Client: The target is an ASCH domain-containing protein from Sphingomonadales, and the binder is a 92-residue minibinder.
Target sequence: MKEGLLLANNDVLISIEPRFYDSIVSGEKTVELRRRAPRIAPGSRIWLYCKSPVATISAVCELRDSETLPVSDLWRRHGKQLAITKSEFDVYLQNRREATALLLNEVQTLENPVGLAQARSMRLNFQPPQFFMRLHNGCKLTTHLEHAIS
Starting binder sequence: NELQELIDILIDMLESGQFDDEEYNAIIREIANLLKQMRKLGQPFSERIRRFLYYYFYDYDGGEPENYEFNDDGIDEFLDFFEDEYIDYLFQ

Predicted starting complex, target first:
């Protein structure tokens, strides 16, 4: 059994609003919320696309863990690390019983951020993800991103 | 029929255009709205629409969407997923 095949889809790309991107990079925000549990394994690298108008892949982090919890438990346990107000949290999760917290580790900004035109030159039909996108190990874009860290 | 034609145009745009995240989101949302209308009218989803949905989730749901059903229940799950994606996009 090939070990590389089992790890081929560990990298993912997610889109983050510029203000939350800033909070993640500063270390104020270490938890990201999703309404549905994404199928991302702990230990996976998460590349961060900073949404328009920035429109670049400019940071990477690691998924430490993923927790699907009742909404009240999410606020109690993680509210200080969400970098949102209680009012914003309540609107976002209105009418939900549960949601998923993605606990982020080891945030690094890229020395050479990658814009949309550059990403498209490396991956046919690249589009910014609305939820998340898998980055296959060994492909041109993923290899470039690894070198862009430093 | 008319809804199908509009969706085909929007899918053509996605396949030929270069969009930032806001533009891409707007097109996906319009497709989702038209699919909801087709569902309410009882119109069947064409093979092209089913392939679009399949490959849309291939890139987003981890590349393993072989268990997605293209019957009425599977389509309803896709439409519910679009709504959660949209809310996530607005608040992320």
């Amino acid at each position: 059994m090939k070990e590389g095949l089992l790890l081929a889809n560990n990298d993912v790309l997610i889109s983050i609003e510029p203000r939350f991107y800033d909070s993640i990079v500063s270390g104020e925000k270490t938890v990201e919320l999703r309404r549905r549990a994404p199928r991302i394994a702990p230990g996976s690298r998460i590349w961060l696309y900073c949404k328009s108008p920035v429109a670049t892949i400019s940071a990477v982090c690691e998924l430490r863990d993923s927790e699907t919890l009742p909404v009240s438990d999410l606020w109690r346990r993680h509210g200080k690390q969400l970098a949102i107000t209680k009012s914003e949290f309540d609107v976002y999760l209105q009418n939900r019983r549960e949601a998923t917290a993605l606990l982020l580790n080891e945030v690094q900004t890229l020395e050479n951020p990658v814009g949309l035109a550059q990403a498209r030159s490396m991956r046919l039909n690249f589009q910014p993800p609305q939820f998340f996108m898998r980055l296959h190990n060994g492909c041109k874009l993923t290899t470039h991103l690894e070198h862009a860290i430093s | 029929n008319e809804l199908q034609e509009l969706i085909d145009i929007l899918i053509d745009m996605l396949e030929s255009g270069q969009f930032d995240d806001e533009e891409y989101n707007a097109i996906i949302r319009e497709i989702a709205n038209l699919l909801k209308q087709m569902r309410k009218l009882g119109q069947p989803f064409s093979e092209r629409i089913r392939r679009f949905l399949y490959y849309y989730f291939y890139d987003y749901d981890g590349g393993e969407p072989e268990n997605y059903e293209f019957n009425d229940d599977g389509i309803d799950e896709f439409l519910d997923f679009f709504e959660d994606e949209y809310i996530d996009y607005l608040f992320q």
How does the starting design sit on the target?

Consultant: Everything here, poses and outcomes alike, is a computed change in binding, not something measured at the bench. In the model, the last helix of the binder lies along a target strand and loop rich in arginine. Binder Asp84 forms salt bridges with target Arg35, Arg36 and Arg96, and binder Asp88 hydrogen-bonds to target Tyr92 and to the backbone of target Arg35. Elsewhere, binder Asp21 bonds to target Tyr49 and Ser52, while binder Tyr60 nestles among target Pro129, Phe131 and Phe132.

Client: The first round combines F19L, E22S, N25D and D88N. How does it fare?

Consultant: It ranks worse, so the working design stays the starting one. Before the edits, Phe19 bonds to target Arg120 through its backbone, Glu22 rests against target Ser52, Asn25 lies on target Gln130, and Asp88 reaches target Arg34, Arg35 and Tyr92. The model finds no reliable pose for the variant, so its new contacts can't be read. Losing the negative charge at 88, beside two arginines, may contribute, but four edits arrive together and none can be singled out.

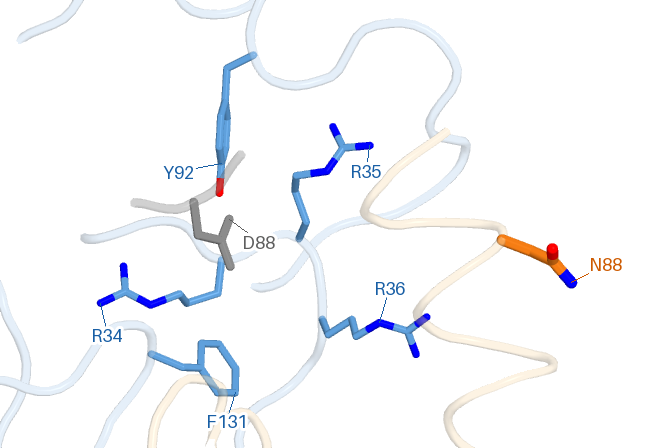
Close-up of D88N laid onto the earlier design's pose, with the old side chain gray, the new one orange, and target Arg34, Arg35 and Tyr92 among the residues in blue. Here and below, any dashes link polar atoms that lie close in one sampled model; the description keeps to bonds found in a majority of the models.

Client: Next, on the same starting design, come N25H, D61P and Y89F. What happens?

Consultant: This round underperforms in silico, and the working design is unchanged. Asp61 starts with a salt bridge to target Arg39 plus a backbone hydrogen bond to it. Tyr89 lies on target Lys51 and bonds to it through its backbone, and Asn25 touches target Gln130. Again the variant has no trustworthy pose. Proline carries no charge to offer Arg39, which may hurt, though the round doesn't separate that from the other two edits.

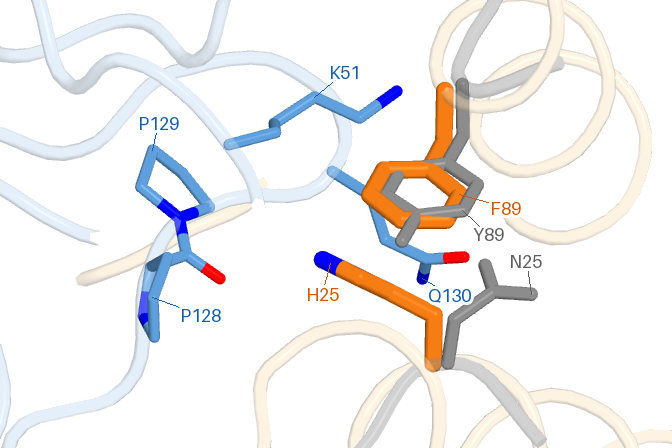
Close-up of Y89F and N25H, with target Lys51, Pro128, Pro129 and Gln130 drawn.

Client: N25H appears again, now with D59N, Y60E and E85Q. Does the company it keeps matter?

Consultant: It seems to: this round ranks better, and all four edits carry forward into the working design. His25 keeps its place on target Gln130 and adds hydrogen bonds to that residue and to the backbone of target Pro128. Glu60 gives up Tyr60's contact with target Phe131 and Phe132 side chains, but bonds to the backbone of both Gln130 and Phe131. Gln85 still lies against target Phe131 and now meets Gln130 too.

Position 59 pays a price, as Asp59's salt bridge with target Arg123 and its backbone pairing with Arg134 give way to contact with target Met133. Elsewhere, binder Glu64 gains a salt bridge with target Arg39. The likeliest reading is that added polar contacts around Gln130 outweigh the losses, with credit shared among the edits.

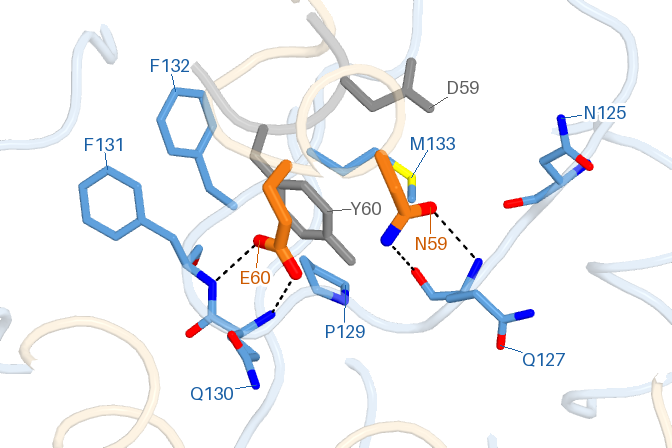
Close-up of Y60E and D59N, with target Pro129, Gln130, Phe131 and Met133 among the residues drawn.

Client: On that new working design, the round is G62D, D80S, D88E and F91H. Where does it land?

Consultant: It comes out behind in the prediction, and nothing carries forward. Gly62 had only slight contact with the target, whereas Asp62 forms salt bridges with target Arg39 and Arg134. Yet Glu64 loses its own bridge to Arg39, so part of the gain is an exchange. Ser80 drops the backbone bond that Asp80 made to target Arg36. Glu88 gains a salt bridge with Arg34 but loses the hydrogen bond to target Tyr92 and its contact with Arg35's side chain. His91 still touches Tyr92 but no longer Val91. Glutamate's extra length may suit position 88 less well, though the four edits can't be untangled.

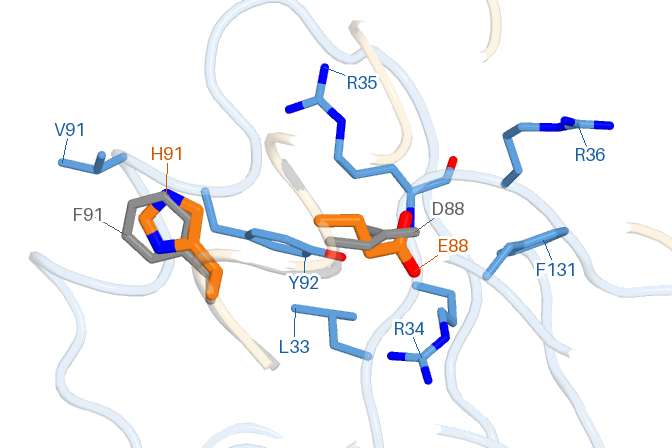
Close-up of D88E and F91H, with target Arg34, Arg35, Val91 and Tyr92 among the residues drawn.

Client: Then D21H with N59D, the second restoring the original residue. What is the verdict?

Consultant: Predicted binding is much reduced, and the working design stands. Asp21 is busy: it bonds to target Tyr49 and Ser52, including Ser52's backbone, and sits against Pro128. Asn59 only touches Met133. No dependable pose emerges for the variant. Histidine is bulkier than aspartate and lacks its negative charge, so it may not fit that pocket of polar contacts, but N59D shares the round.

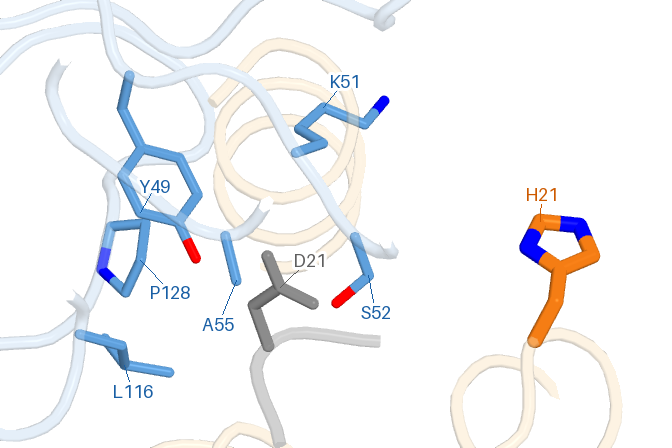
Close-up of D21H laid onto the earlier design's pose, with target Tyr49, Lys51, Ser52 and Pro128 among the residues drawn.

Client: The following round is H25N, E60A and Q85E, so two of the three restore starting residues. How does it do?

Consultant: It ranks far worse, and none of it is kept. Asn25 keeps its bond to target Gln130 but loses the one to Pro128's backbone. Ala60 loses both backbone hydrogen bonds and is left with slight contact to target Phe132. Glu85 touches the same two residues as Gln85, Gln130 and Phe131. Glu64 also loses its salt bridge with Arg39. Alanine has no polar group to replace what glutamate offers, a plausible part of the drop, though not one this round isolates.

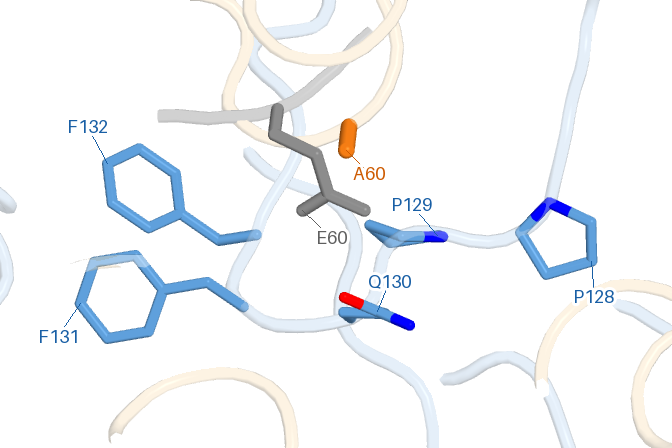
Close-up of E60A, with target Pro129, Gln130, Phe131 and Phe132 among the residues drawn.

Client: What about F19K and Q92D together?

Consultant: That pair also ranks far worse, leaving the working design as it was. Phe19 lies against target Arg120 and Gln127 and bonds to Arg120 through its backbone. Gln92 pairs backbone to backbone with target Glu17 and rests on Glu32 and Tyr92. The variant's pose is too uncertain to read. Both edits may set like charges near each other, lysine by Arg120 and aspartate by Glu32, but which matters more is unknown.

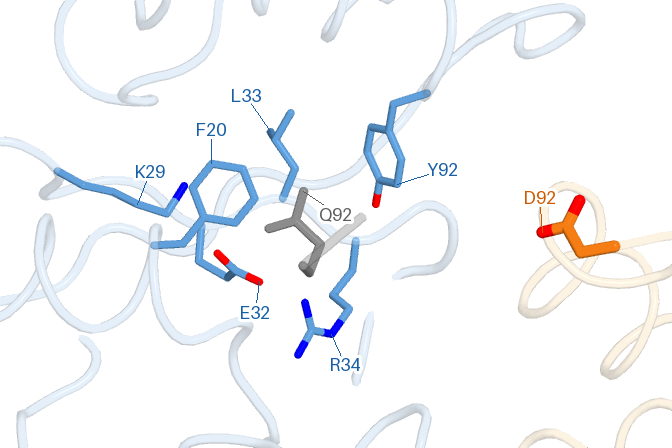
Close-up of Q92D laid onto the earlier design's pose, with target Glu32, Arg34 and Tyr92 among the residues drawn.

Client: N59D returns, this time with Q92N. Any difference?

Consultant: Predicted binding is about unchanged, so neither edit is adopted. Asp59 regains the salt bridge with target Arg123 in place of contact with Met133. Asn92 keeps the backbone pairing with Glu17 and the contact with Glu32, and adds a hydrogen bond to Tyr92. Meanwhile Phe19 loses target Gln127, and Asp88 loses its packing against Tyr92. Gains and losses may simply cancel.

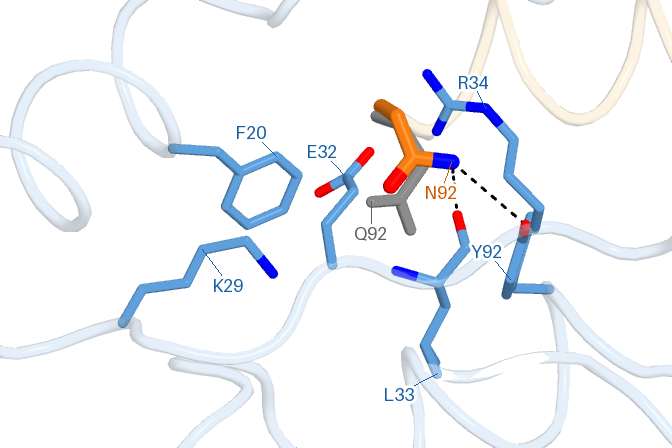
Close-up of Q92N, with target Glu32, Arg34 and Tyr92 among the residues drawn.

Client: Now Q18E with Q85S. Which way does it go?

Consultant: It comes out ahead in the prediction, and both edits join the working design. Residue 18 has no lasting contact with the target before or after. Ser85 gives up target Phe131 but gains a hydrogen bond to Gln130 while staying against it. A small polar side chain may suit that spot, yet the contacts don't fully explain the gain, and Q18E may contribute.

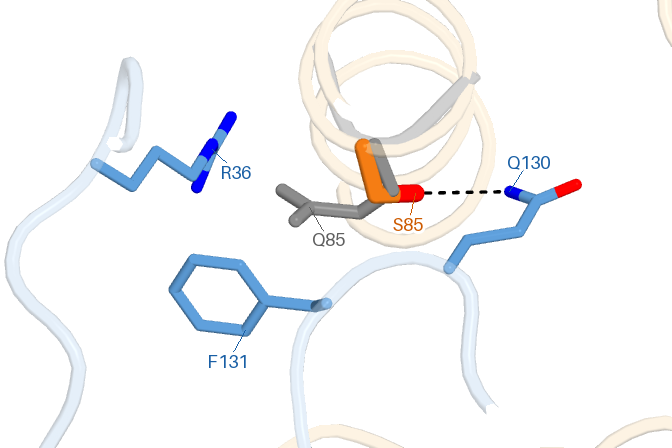
Close-up of Q85S, with target Arg36, Gln130 and Phe131 drawn.

Client: From there, the edits are E22D and D88S. What does the prediction say?

Consultant: Far worse, and the working design holds. Asp22 keeps only a faint touch on target Ser52. Ser88 still bonds to target Tyr92 but loses Arg34 and Arg35 altogether. Nearby, Ser85 loses Gln130, and Asp84 no longer lies against Arg35. Serine brings no negative charge to the arginines, a likely factor, although E22D is not ruled out.

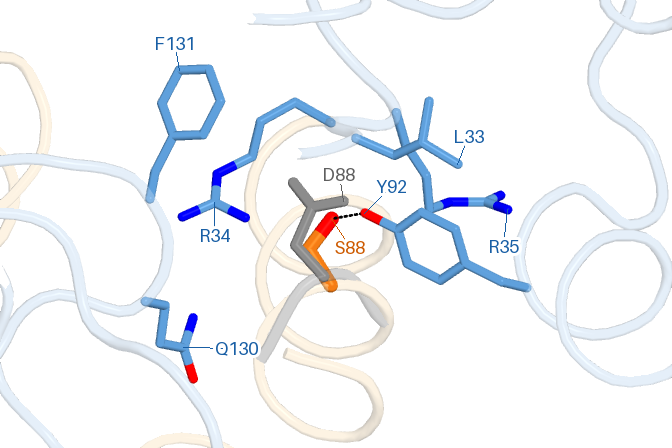
Close-up of D88S, with target Arg34, Arg35, Tyr92 and Gln130 among the residues drawn.

Client: Next are L6R, G63F and Q92S. Do they help or hurt?

Consultant: This round outperforms the working design in silico and replaces it. Arg6 sits away from the target, as Leu6 did, and Phe63 makes no steady contact where Gly63 had a slight one with Arg134. Ser92 keeps the backbone pairing with target Glu17 but drops Gln92's bonds to Arg34 and to Gln130's backbone, and its contact with Ser15. Elsewhere, Asp61 now bonds to the backbone of target Arg134, and Tyr89 reaches Ser15. The contacts don't settle why the balance is favorable.

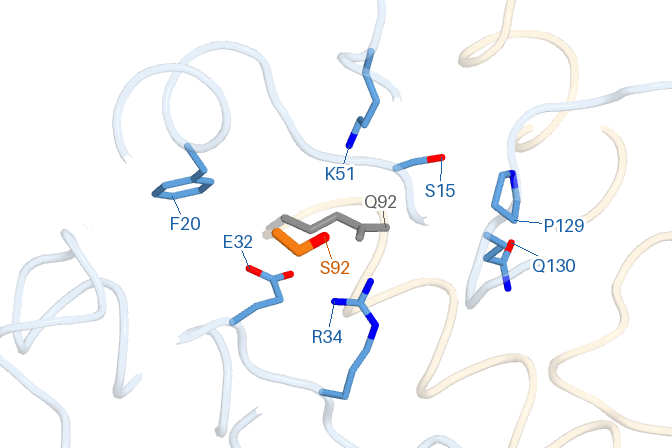
Close-up of Q92S, with target Ser15, Arg34 and Gln130 among the residues drawn.

Client: And Y56S together with S85W?

Consultant: The pair ranks far worse, and the working design stays. Tyr56 barely met target Gln130, and Ser56 meets nothing. Trp85 swaps Ser85's bond to Gln130 for contact with target Phe131. Around it, Phe81 loses Phe131, Tyr86 loses Gln130, and Asp61 loses its bond to Arg134's backbone. Tryptophan's bulk may push these neighbors aside, though Y56S remains a possible contributor.

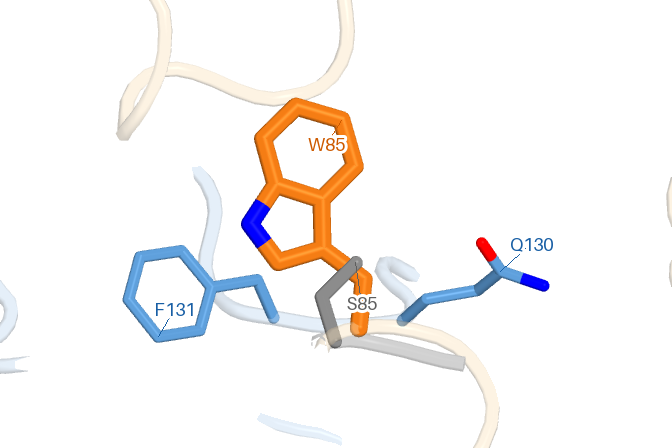
Close-up of S85W, with target Gln130 and Phe131 drawn.

Client: Then Y24H and D61Y. How do they rank?

Consultant: They rank worse and are dropped. His24 stays against target Gln127 and even gains a hydrogen bond to it. Tyr61 loses Asp61's contacts with Arg134 and rests on target Phe131 instead. Losing a negative charge near arginine is a reasonable suspect, but the round tests both edits at once.

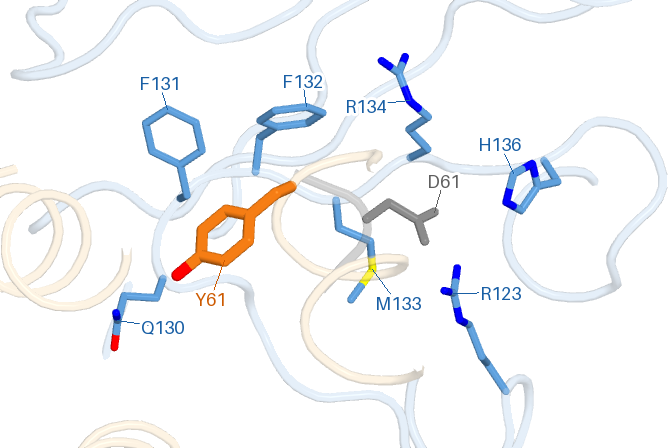
Close-up of D61Y, with target Phe131, Met133 and Arg134 among the residues drawn.

Client: What do F81M and S92N do?

Consultant: Predicted binding is reduced, and neither is kept. Met81 touches the same target residues as Phe81, Arg36 and Phe131. Asn92 keeps the Glu17 pairing and adds contact with Glu32 and a hydrogen bond to Tyr92. On contacts alone the variant looks no poorer, so they don't explain the result.

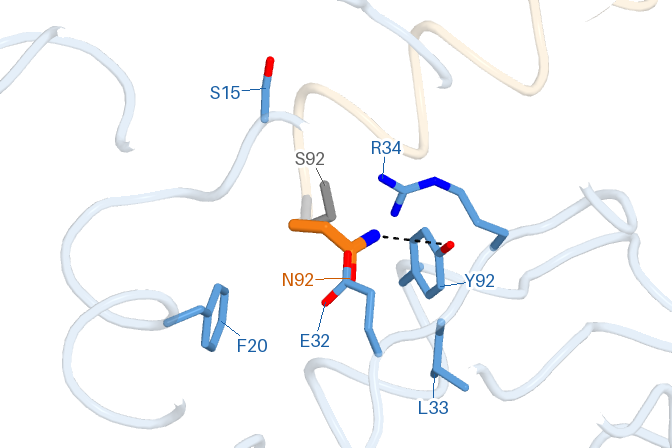
Close-up of S92N, with target Glu32, Arg34 and Tyr92 among the residues drawn.

Client: And D20S with D61P?

Consultant: It underperforms the working design, which stays in place. Ser20 has the same slight contact with target Ser52 as Asp20. Pro61 loses the bond to Arg134's backbone and sits against Met133. Proline lacks aspartate's charge and polarity, which may account for some of the decline.

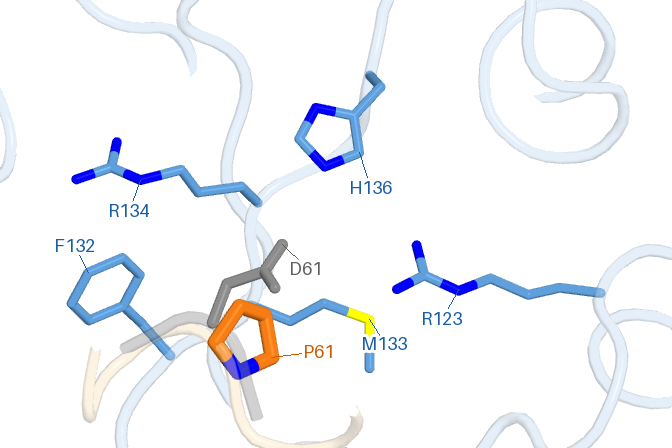
Close-up of D61P, with target Met133 and Arg134 among the residues drawn.

Client: Which design stands at the end, and how does it compare with the start?

Consultant: The one from the round with L6R, G63F and Q92S. It ranks far better than the starting design in the prediction, and differs from it by L6R, Q18E, N25H, D59N, Y60E, G63F, E85S and Q92S.
Final binder sequence: NELQERIDILIDMLESGEFDDEEYHAIIREIANLLKQMRKLGQPFSERIRRFLYYYFYNEDGFEPENYEFNDDGIDEFLDFFEDSYIDYLFS

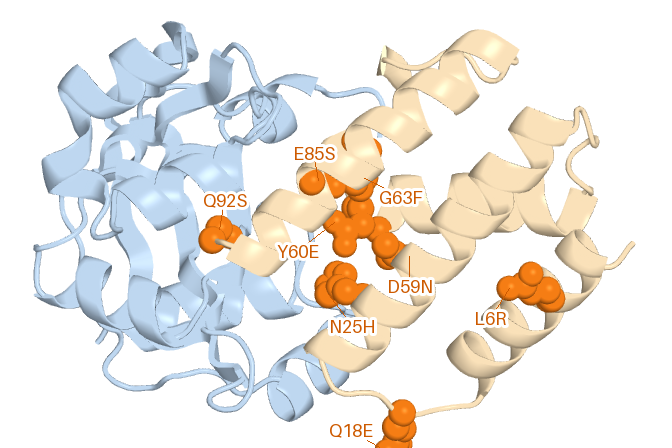
The whole final complex, with the target pale blue, the binder pale orange, and the side chains that differ from the start as orange spheres.

Client: So what does this target want from a binder?

Consultant: The predictions favor acidic side chains facing its arginines. Asp84 spans Arg35, Arg36 and Arg96 and is never edited. Asp88 is best left alone: asparagine, glutamate and serine all appear in losing rounds, so charge alone may not be enough. Asp61 also looks worth keeping, since rounds with proline or tyrosine there fall behind, and so does Asp21, on the evidence of one round.

Around target Gln130, polar side chains of modest size are favored. Position 85 does well with glutamine, then serine, and poorly in the round with tryptophan. Glutamate at 60 is favored over alanine, and histidine at 25 belongs to the best design, though it also appears in a losing round.

Phe19 is better kept than changed to leucine or lysine. At 92 the backbone pairing with Glu17 persists with glutamine, asparagine or serine; serine is in the best design, while the aspartate round falls far behind. What to avoid, then, is losing acids beside the arginines, adding bulk at 85, or placing like charges together. Because every round combines edits, these remain leanings rather than proven rules.